# Mutating a minibinder against a DUF3889 domain-containing protein

The target is a DUF3889 domain-containing protein from Bacillaceae.

Target sequence: MKLLRTVPFLLLIGIFYWTIGVQAQIPPYAKWGQVAMKETKERYPNADIIDYHHIGRDTGTSTSTEKFKLWLKEDTREFGLLITITFDKQTEEIIDITSGETTRQQYNRV

Starting minibinder: DEEKLEKIIELFKKFQQKFLQYLEKKLKEYKKKFGYSDEKMDEIKSPFELYFFLEFLEEHGGEFEEKLEEILQ

Backbone model:
Amino acid sequence: MKLLRTVPFLLLIGIFYWTIGVQAQIPPYAKWGQVAMKETKERYPNADIIDYHHIGRDTGTSTSTEKFKLWLKEDTREFGLLITITFDKQTEEIIDITSGETTRQQYNRV
Amino acid sequence: DEEKLEKIIELFKKFQQKFLQYLEKKLKEYKKKFGYSDEKMDEIKSPFELYFFLEFLEEHGGEFEEKLEEILQ
């Protein structure tokens, strides 16, 4: 995604959160769903995200992963995207974000 | 400058109103088009709000930026 030249990205994100507010009922993984959307928009700027599903969280000793599957439409093709976000359990700093494209059959299996 | 600050605040409020209208339209569109239940809408709302905000910035962010630059000159 291309950021606006004059307005820093942090200010734009501040406007977003101020506009929609912080909701106490947001599931713990909802923050990571937003990360997945932003990452997908950056990697596939011409694709439409037309479905979203939280697969689950796996908790390790010092890190956790959040996994999501998205359905994308880009011009004449549609495909799935599996996104895995790995983060530090204590600080919630992002360690790694990986993704892989899927067919419909692979998408339906996860 | 107090007058400039008032203009910036009003610009931000107008931009927010435009985004909220855009967001309402897109969420209703998606719910109808894909037949989402209220439970599914609750799951997707937060991630799609950010996604639609990013889309909105691509469409209207330049206009907002131009107006802000005009005030700050």
């Amino acid at each position: 995604m291309k950021l606006l030249r004059t307005v820093p990205f942090l200010l734009l994100i501040g406007i977003f959160y101020w506009t929609i507010g912080v909701q106490a009922q947001i599931p713990p993984y909802a923050k990571w769903g937003q990360v997945a959307m932003k990452e997908t928009k950056e990697r596939y700027p011409n694709a439409d995200i037309i479905d979203y599903h939280h697969i689950g969280r796996d908790t390790g000793t010092s890190t956790s992963t959040e996994k999501f599957k998205l359905w994308l439409k880009e011009d004449t093709r549609e495909f799935g995207l599996l996104i895995t976000i790995t983060f530090d359990k204590q600080t919630e700093e992002i360690i790694d974000i990986t993704s892989g494209e899927t067919t419909r059959q692979q998408y339906n299996r996860v | 400058d107090e007058e400039k600050l008032e203009k910036i605040i009003e610009l931000f409020k107008k931009f927010q109103q435009k985004f909220l209208q855009y967001l309402e339209k897109k969420l209703k569109e998606y719910k109808k088009k894909f037949g989402y239940s209220d439970e599914k809408m609750d799951e997707i709302k937060s991630p799609f709000e950010l996604y639609f905000f990013l889309e909105f910035l691509e469409e209207h962010g330049g206009e907002f930026e131009e107006k802000l630059e005009e005030i700050l000159q």

All structures and outcomes described here are predictions from a model, and none has been checked by experiment.

## 1. L5I/Y30L/F34Y

The variant L5I/Y30L/F34Y is predicted to boost binding over the starting design. All three mutations lie in the binder's first helix. Position 5 has no lasting contact with the target either way. Y30 gives up a hydrogen bond to the backbone of target I49, and its replacement only grazes target I50, while Y34 rests against I50 as the phenylalanine did.

Elsewhere, binder F48 gains contact with target I50 and D51, binder E55 loses its salt bridge to target K41, and binder K33 comes near the like-charged target K73. The extra packing may outweigh the costs, but no single mutation can be credited. This variant becomes the template.

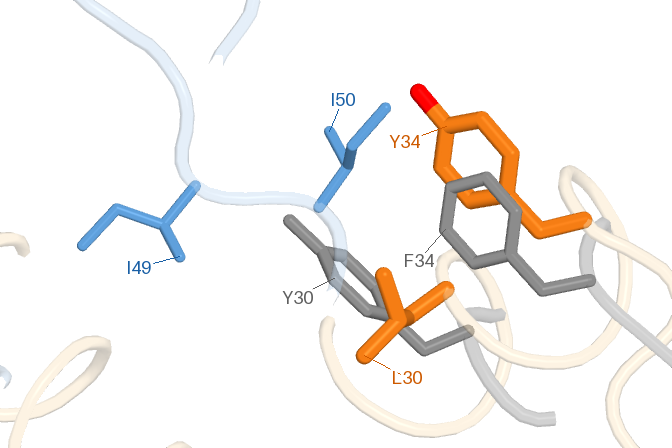
Y30L and F34Y near target I49 and I50, with old side chains in gray, new ones in orange and target residues in blue. Dashes in these pictures mark polar contacts in a single prediction; a bond that most other predictions lack is treated as absent in the text.

## 2. Q16R/P47I/F48L/L54M

With Q16R/P47I/F48L/L54M, the modelled interface deteriorates sharply. In the template, binder Q16 hydrogen-bonds to target T19. On the second helix, P47 sits against target M37 and Y52, F48 covers target M37 and I49 through D51, and L54 meets target M1 and K38. The variant cannot be placed reliably, so its new contacts are unknown. Reshaping the neighbors at 47 and 48 could spoil a close hydrophobic fit, though the other mutations may contribute.

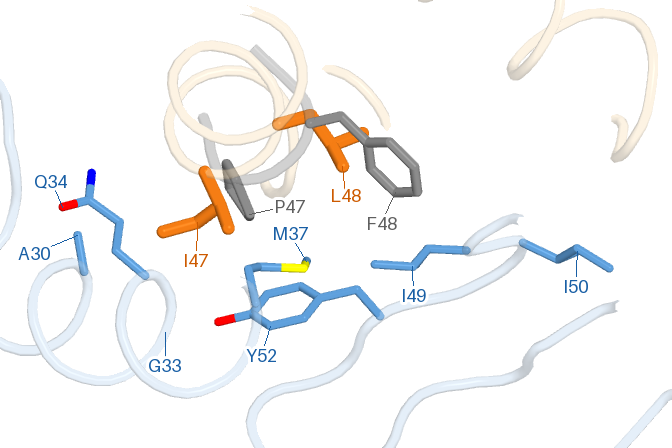
P47I and F48L, with target residues including M37, I49, I50 and Y52.

## 3. P47Q

P47Q alone is predicted to diminish binding greatly. The binder's proline fits a compact, nonpolar ring between target M37 and Y52, whereas with glutamine the model finds no convincing arrangement of the complex. A longer, polar side chain probably suits this spot poorly, and proline's constraint on the backbone may also matter near the start of the second helix.

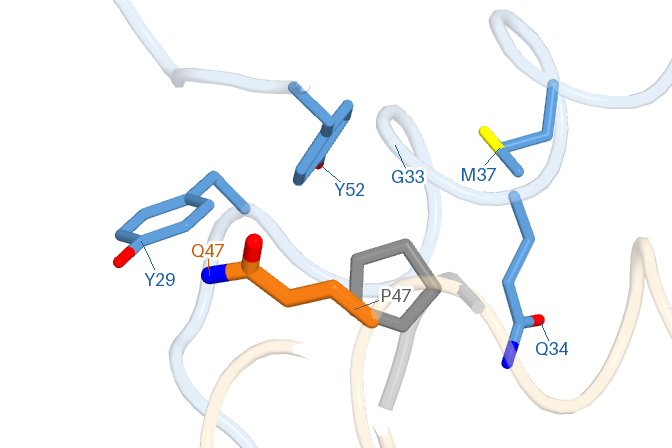
P47Q beside target G33, Q34, M37 and Y52.

## 4. E55Y

E55Y comes out behind in the prediction. The binder's glutamate lies near target D48, an unfavorable pairing of negative charges, and tyrosine removes that pairing while leaning against target K41. Farther along the helix, however, binder E65 loses its contacts with target R5, and binder E69 stops packing against target T6. The bulky ring may disturb how the helix sits, at a cost greater than the local benefit.

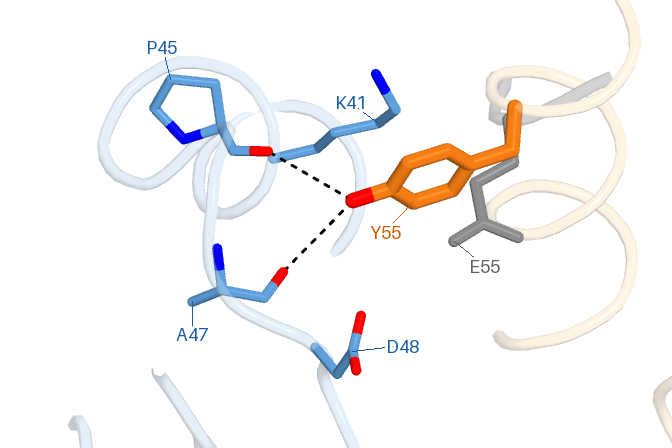
E55Y near target K41, A47 and D48.

## 5. L50K/E55D/L57H/E69R

L50K/E55D/L57H/E69R is expected to hurt binding badly. In the template, binder L50 contacts target F16 and Q34, L57 contacts target L12, and E69 hydrogen-bonds to target T6. The variant has no dependable binding mode. Putting charged or polar groups in place of the two leucines is a plausible cause, since burying such groups costs their interactions with water. Aspartate at 55 also retains the negative charge that lay near target D48.

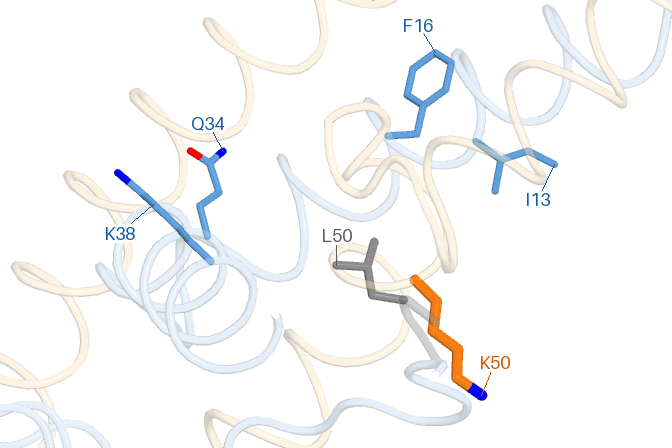
L50K with target I13, F16, Q34 and K38.

## 6. L30Q/K40I/S46N

The prediction puts L30Q/K40I/S46N far behind the template. Binder L30 has little contact to lose, but K40 forms a salt bridge with target D51 and a hydrogen bond to the backbone of target Y52, and S46 hydrogen-bonds to target Q34. Isoleucine can make neither of the lysine's interactions. That makes K40I a reasonable suspect, although the variant's position on the target is too uncertain to confirm it.

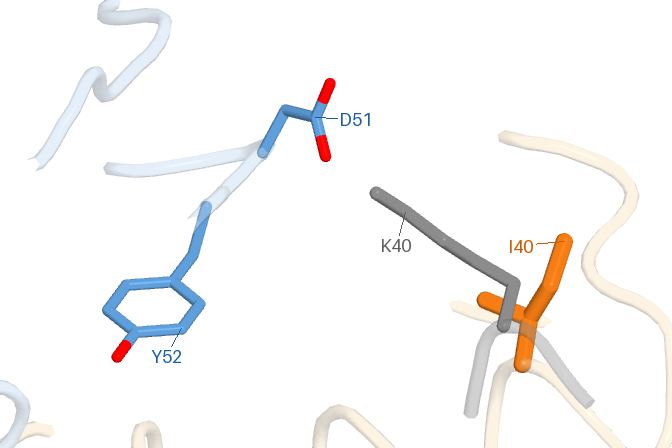
K40I near target D51 and Y52, with the variant laid onto the earlier design's pose.

## 7. F53T/G61I/F64L

The modelled interface deteriorates severely with F53T/G61I/F64L. Binder F53 originally lies against target L12 and F16, F64 against target V7, and G61 just within reach of target L4. The binder now shifts: T53 brushes target Q23, L64 settles on target I15, and I61 skims that same residue. Binder L20 also leaves target T19, and E49 leaves target F16 and I20. The two aromatic rings may help hold the binder in register along this hydrophobic stretch.

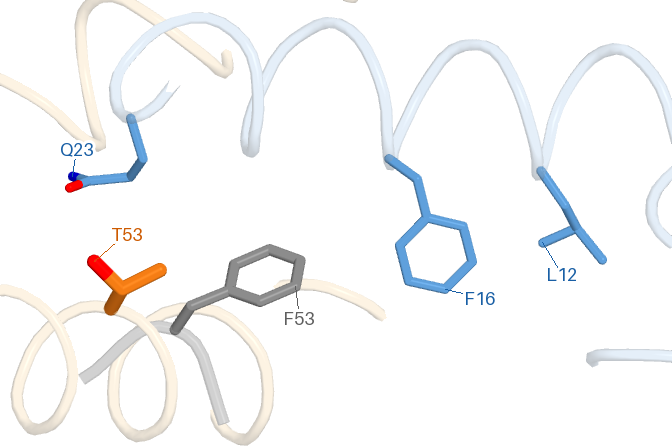
F53T with target L12, F16 and Q23.

## 8. F64V

On its own, F64V is expected to hurt binding. The binder's phenylalanine reaches target V7, whereas valine makes no consistent contact. Both side chains are hydrophobic, so the missing property is probably reach.

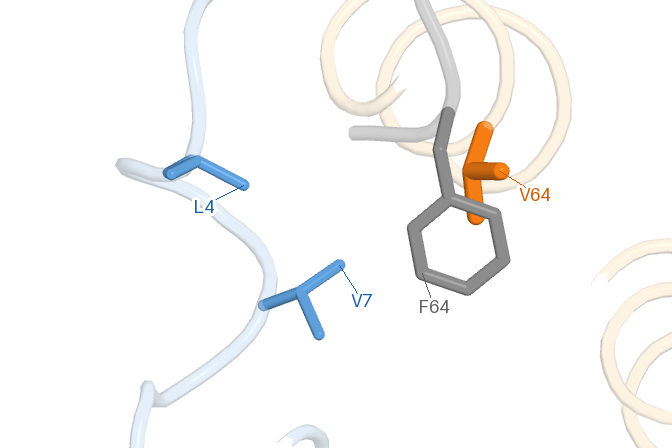
F64V near target L4 and V7.

## 9. L20Y/E49N/Y51Q

L20Y/E49N/Y51Q is predicted to diminish binding drastically. In the template, binder L20 touches target T19, and E49 lies along target F16 and I20. Binder Y51 packs against target M37, K41 and I49 while hydrogen-bonding to the backbone of target A47 and I49. The model cannot settle on a placement for the variant. Glutamine can form hydrogen bonds but lacks tyrosine's length and flat surface, which may explain part of the loss.

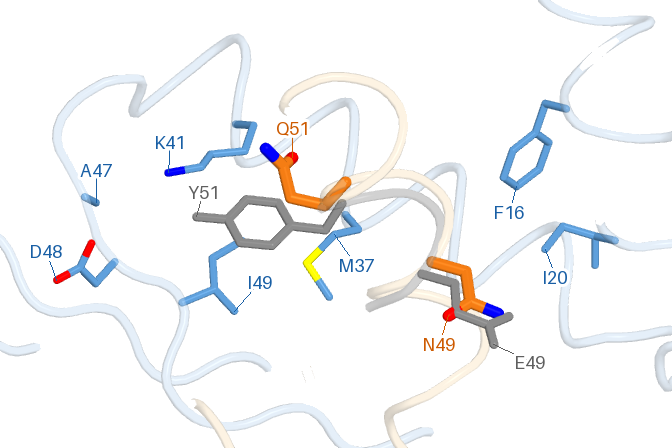
Y51Q and E49N, with target residues including F16, I20, M37, K41 and I49.

## 10. L20I/L30V/P47D

L20I/L30V/P47D falls far behind in the prediction, and no trustworthy complex emerges. The first two mutations are conservative, at binder positions that contact target T19 and graze target I50, respectively. P47D puts a charge where proline met target M37 and Y52. It is the likeliest cause, given that P47Q was enough for a large loss and that every replacement of this proline has fared poorly.

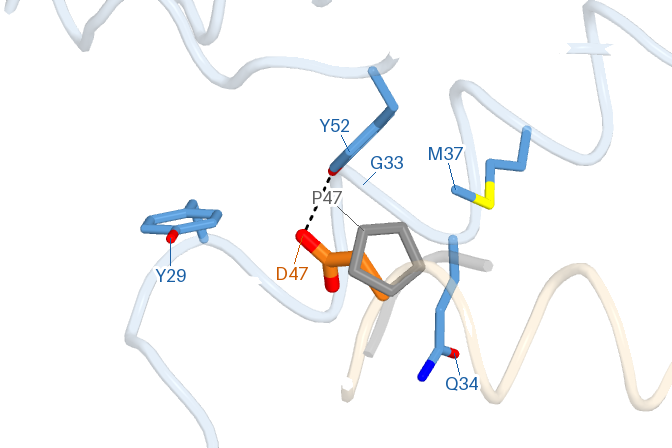
P47D beside target G33, Q34, M37 and Y52.

## 11. F53Q

With F53Q, the modelled interface deteriorates. The binder's phenylalanine covered target L12 and F16, but glutamine meets target Y17 instead, and the binder slides. Binder F15 and L57 pick up target F16, and F64 picks up target L12. Meanwhile, binder F19 and L20 lose target T19, and E49 loses target F16. Both polar replacements at 53 thus come with a shifted pose, suggesting that the ring anchors this region.

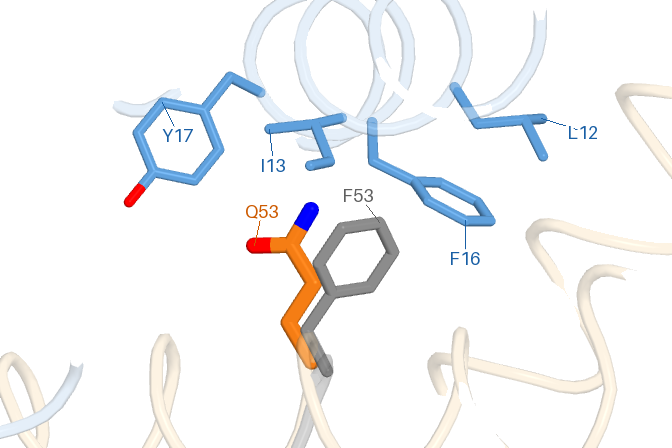
F53Q with target L12, I13, F16 and Y17.

## 12. Y34H/I44F/L68H

Y34H/I44F/L68H is expected to hurt binding greatly. In the template, binder Y34 rests on target I50, I44 on target Y52, and L68 lightly on target V7. The histidines add polarity beside nonpolar partners, and phenylalanine may crowd position 44. With no reliable structure for the variant, these possibilities cannot be separated.

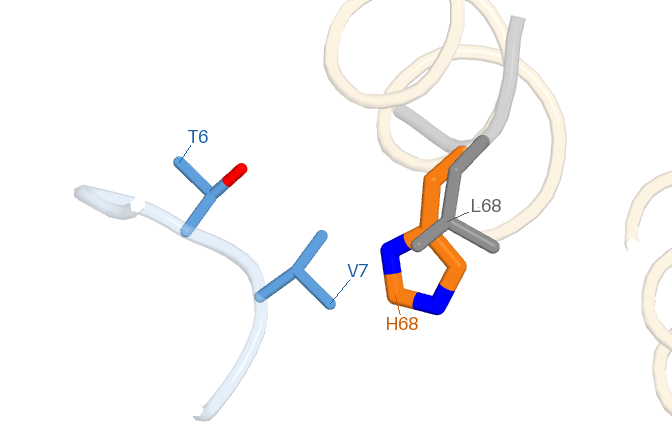
L68H near target T6 and V7.

## 13. G62A

G62A leaves predicted binding about the same. Glycine and alanine at this binder position both make only glancing contact with target L4. Alanine generally favors a helix more than glycine does, but no advantage shows here, and the template keeps its glycine.

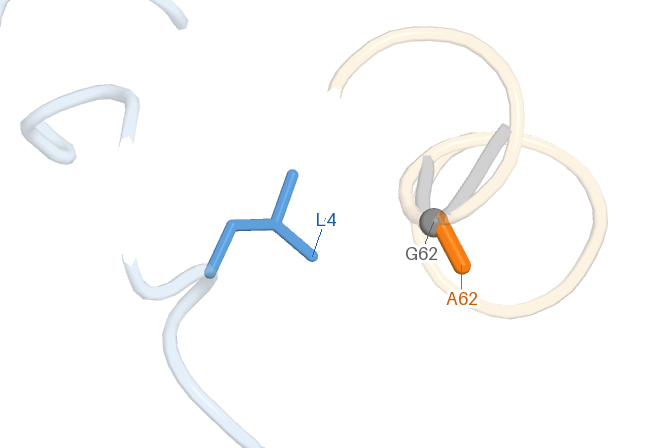
G62A near target L4.

## 14. Q16N

Q16N comes out roughly level with the template in the prediction. The shorter amide preserves the binder's hydrogen bond to target T19 and also nestles against that residue, while binder E65 loses some packing with target R5. Either amide seems adequate, and the mutation is not carried forward.

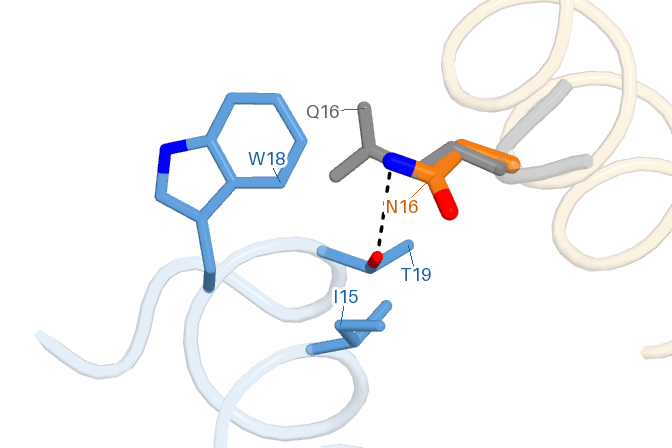
Q16N with target I15, W18 and T19.

## 15. Y51F

Y51F is predicted to diminish binding severely. Phenylalanine retains the ring that lay against target M37, K41 and I49, but lacks the hydroxyl that bonded to the backbone of target A47 and I49. Without it, the model no longer docks the binder with any certainty. Since nothing else changes, the hydroxyl appears central to the interface, probably by fixing the binder against the edge of the target's strand.

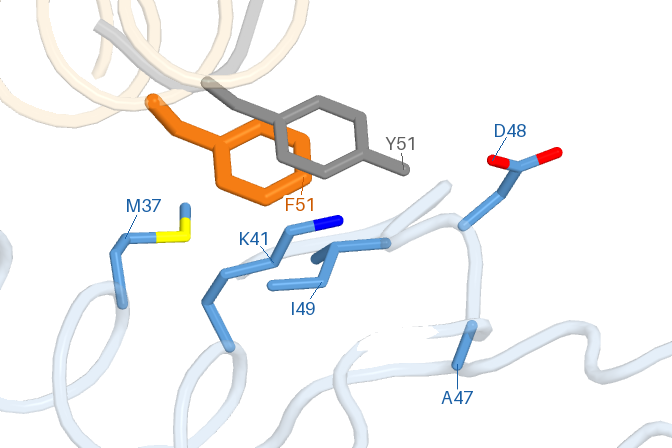
Y51F among target M37, K41, A47, D48 and I49.

## 16. E55K

The modelled interface improves with E55K. The binder's negative charge near target D48 becomes positive, although the lysine only brushes D48 and target K41. Binder Y51 loses its hydrogen bond to target A47 but keeps the one to I49, hinting that the latter matters more.

Relief of repulsion is a likely contributor, yet E55Y removed the same charge and came out behind. Lysine's flexibility and positive charge may let it offer that relief without disrupting the helix's contacts. This variant becomes the template.

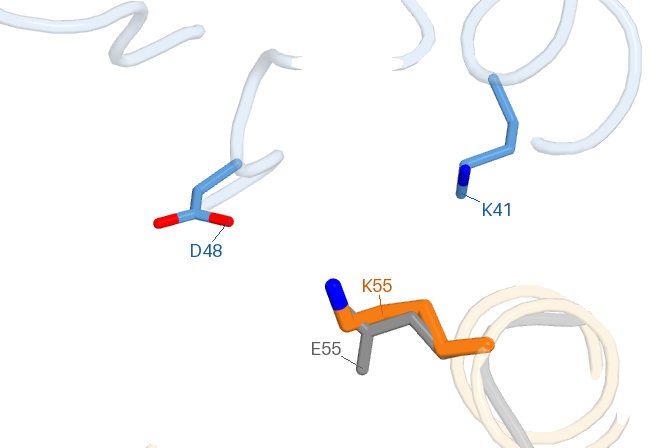
E55K near target K41 and D48.

## 17. K40R/E43L/E65A

K40R/E43L/E65A comes out behind the new template in the prediction. Binder R40 keeps the lysine's interactions with target D51 and Y52 and adds contact with target H53, while binder Y36 gains a hydrogen bond to D51. However, L43 cannot replace the glutamate's hydrogen bond to H53. Binder E65 had packed along target L4 through T6 and hydrogen-bonded to R5 and T6, whereas alanine only skims target L3.

Binder S46 also loses a hydrogen bond to target Q34, and L54 loses target M1. The losses, perhaps especially at 65, seem to outweigh the gains.

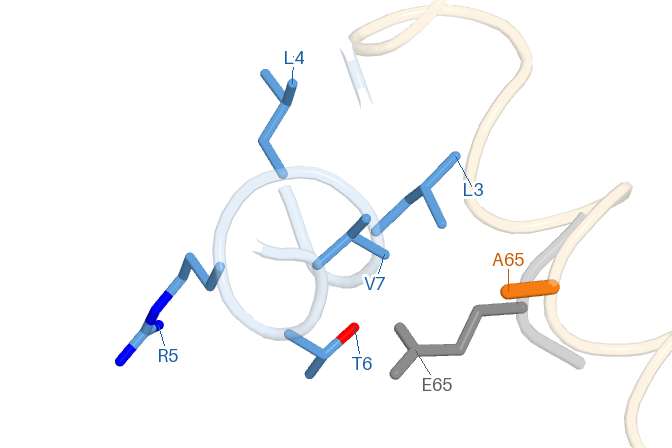
E65A alongside target L3, L4, R5, T6 and V7.

## 18. Q16K/L20Q/L50F/E58D

Q16K/L20Q/L50F/E58D is expected to help binding. Binder K16 gives up the hydrogen bond to target T19 but lies against both T19 and W18. Q20 maintains the contact with T19, and D58 preserves the salt bridge to target K41. The larger F50 retains target F16 and Q34 and extends to target I13.

Elsewhere, binder K55 packs against target K41, E65 reaches target L3, and K40 switches its hydrogen bond from target Y52 to H53. Binder E43 and S46 lose hydrogen bonds to target H53 and Q34, respectively. Broader nonpolar contact could explain the gain, but none of these mutations is tested alone. All four enter the template.

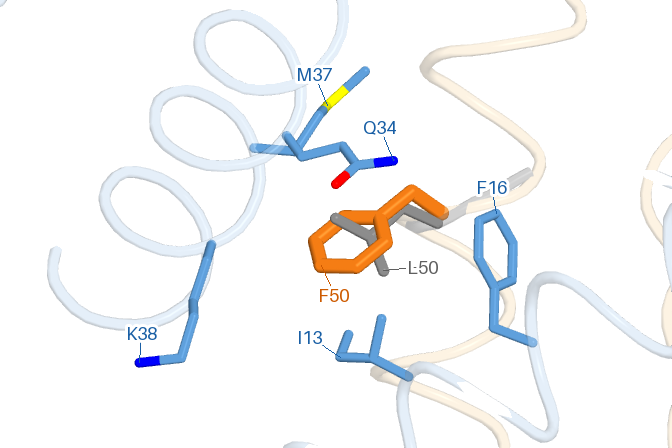
L50F with target I13, F16, Q34, M37 and K38.

## 19. K13F/F19L/G61L

Predicted binding hardly moves with K13F/F19L/G61L. Binder F13 contacts target W18 as the lysine did. L19 keeps target T19 but no longer reaches target F16, while L61 gains target L12 where glycine only grazed target L3. Binder F50 also loses target I13, and E65 loses L3. Gains and losses may cancel, and the template stays as it is.

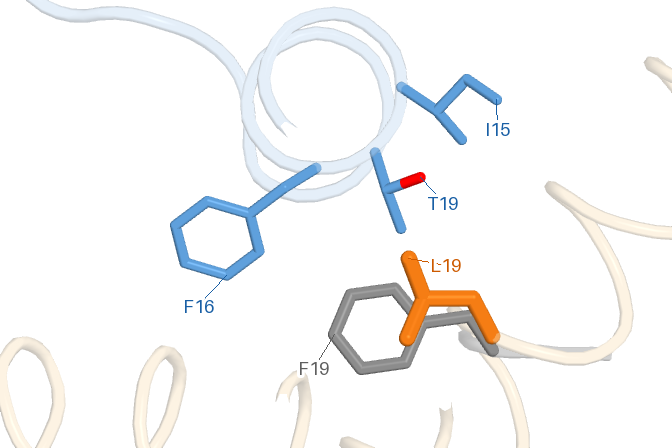
F19L with target I15, F16 and T19.

## The resulting design

The best design is variant 18, which carries L5I/Q16K/L20Q/Y30L/F34Y/L50F/E55K/E58D. It comes out far ahead of the starting design in the prediction, with a confidently modelled interface.

Final sequence: DEEKIEKIIELFKKFKQKFQQYLEKKLKELKKKYGYSDEKMDEIKSPFEFYFFLKFLDEHGGEFEEKLEEILQ

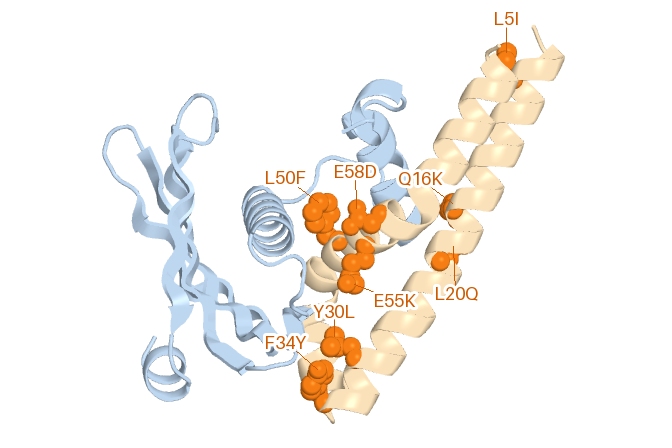
The whole final complex, with the target in pale blue, the binder in pale orange and side chains that differ from the start as orange spheres.

## What this target wants from a binder

The predictions favor a binder whose second helix carries most of the interface. The clearest preferences are proline at 47, against target M37 and Y52, and tyrosine at 51, with its hydroxyl bonded to the backbone of target I49. Large hydrophobic side chains are favored at 53, over target L12 and F16, and at 64, reaching target V7. Binder F48, F50, L54 and L57 extend this packing, and the first helix covers target W18 and T19, though the evidence there comes mostly from combined mutations.

Around this core, the modelled interface favors lysine at 55 near target D48. It also retains a positive side chain at 40 for target D51, an acidic one at 58 for target K41, and glutamates at 65 and 69 beside target T6. Positions 16 and 62 tolerate the modest changes tried.

The predictions argue against replacing P47, removing the hydroxyl of Y51, making 53 polar, shortening 64, or placing an acid or a bulky ring at 55.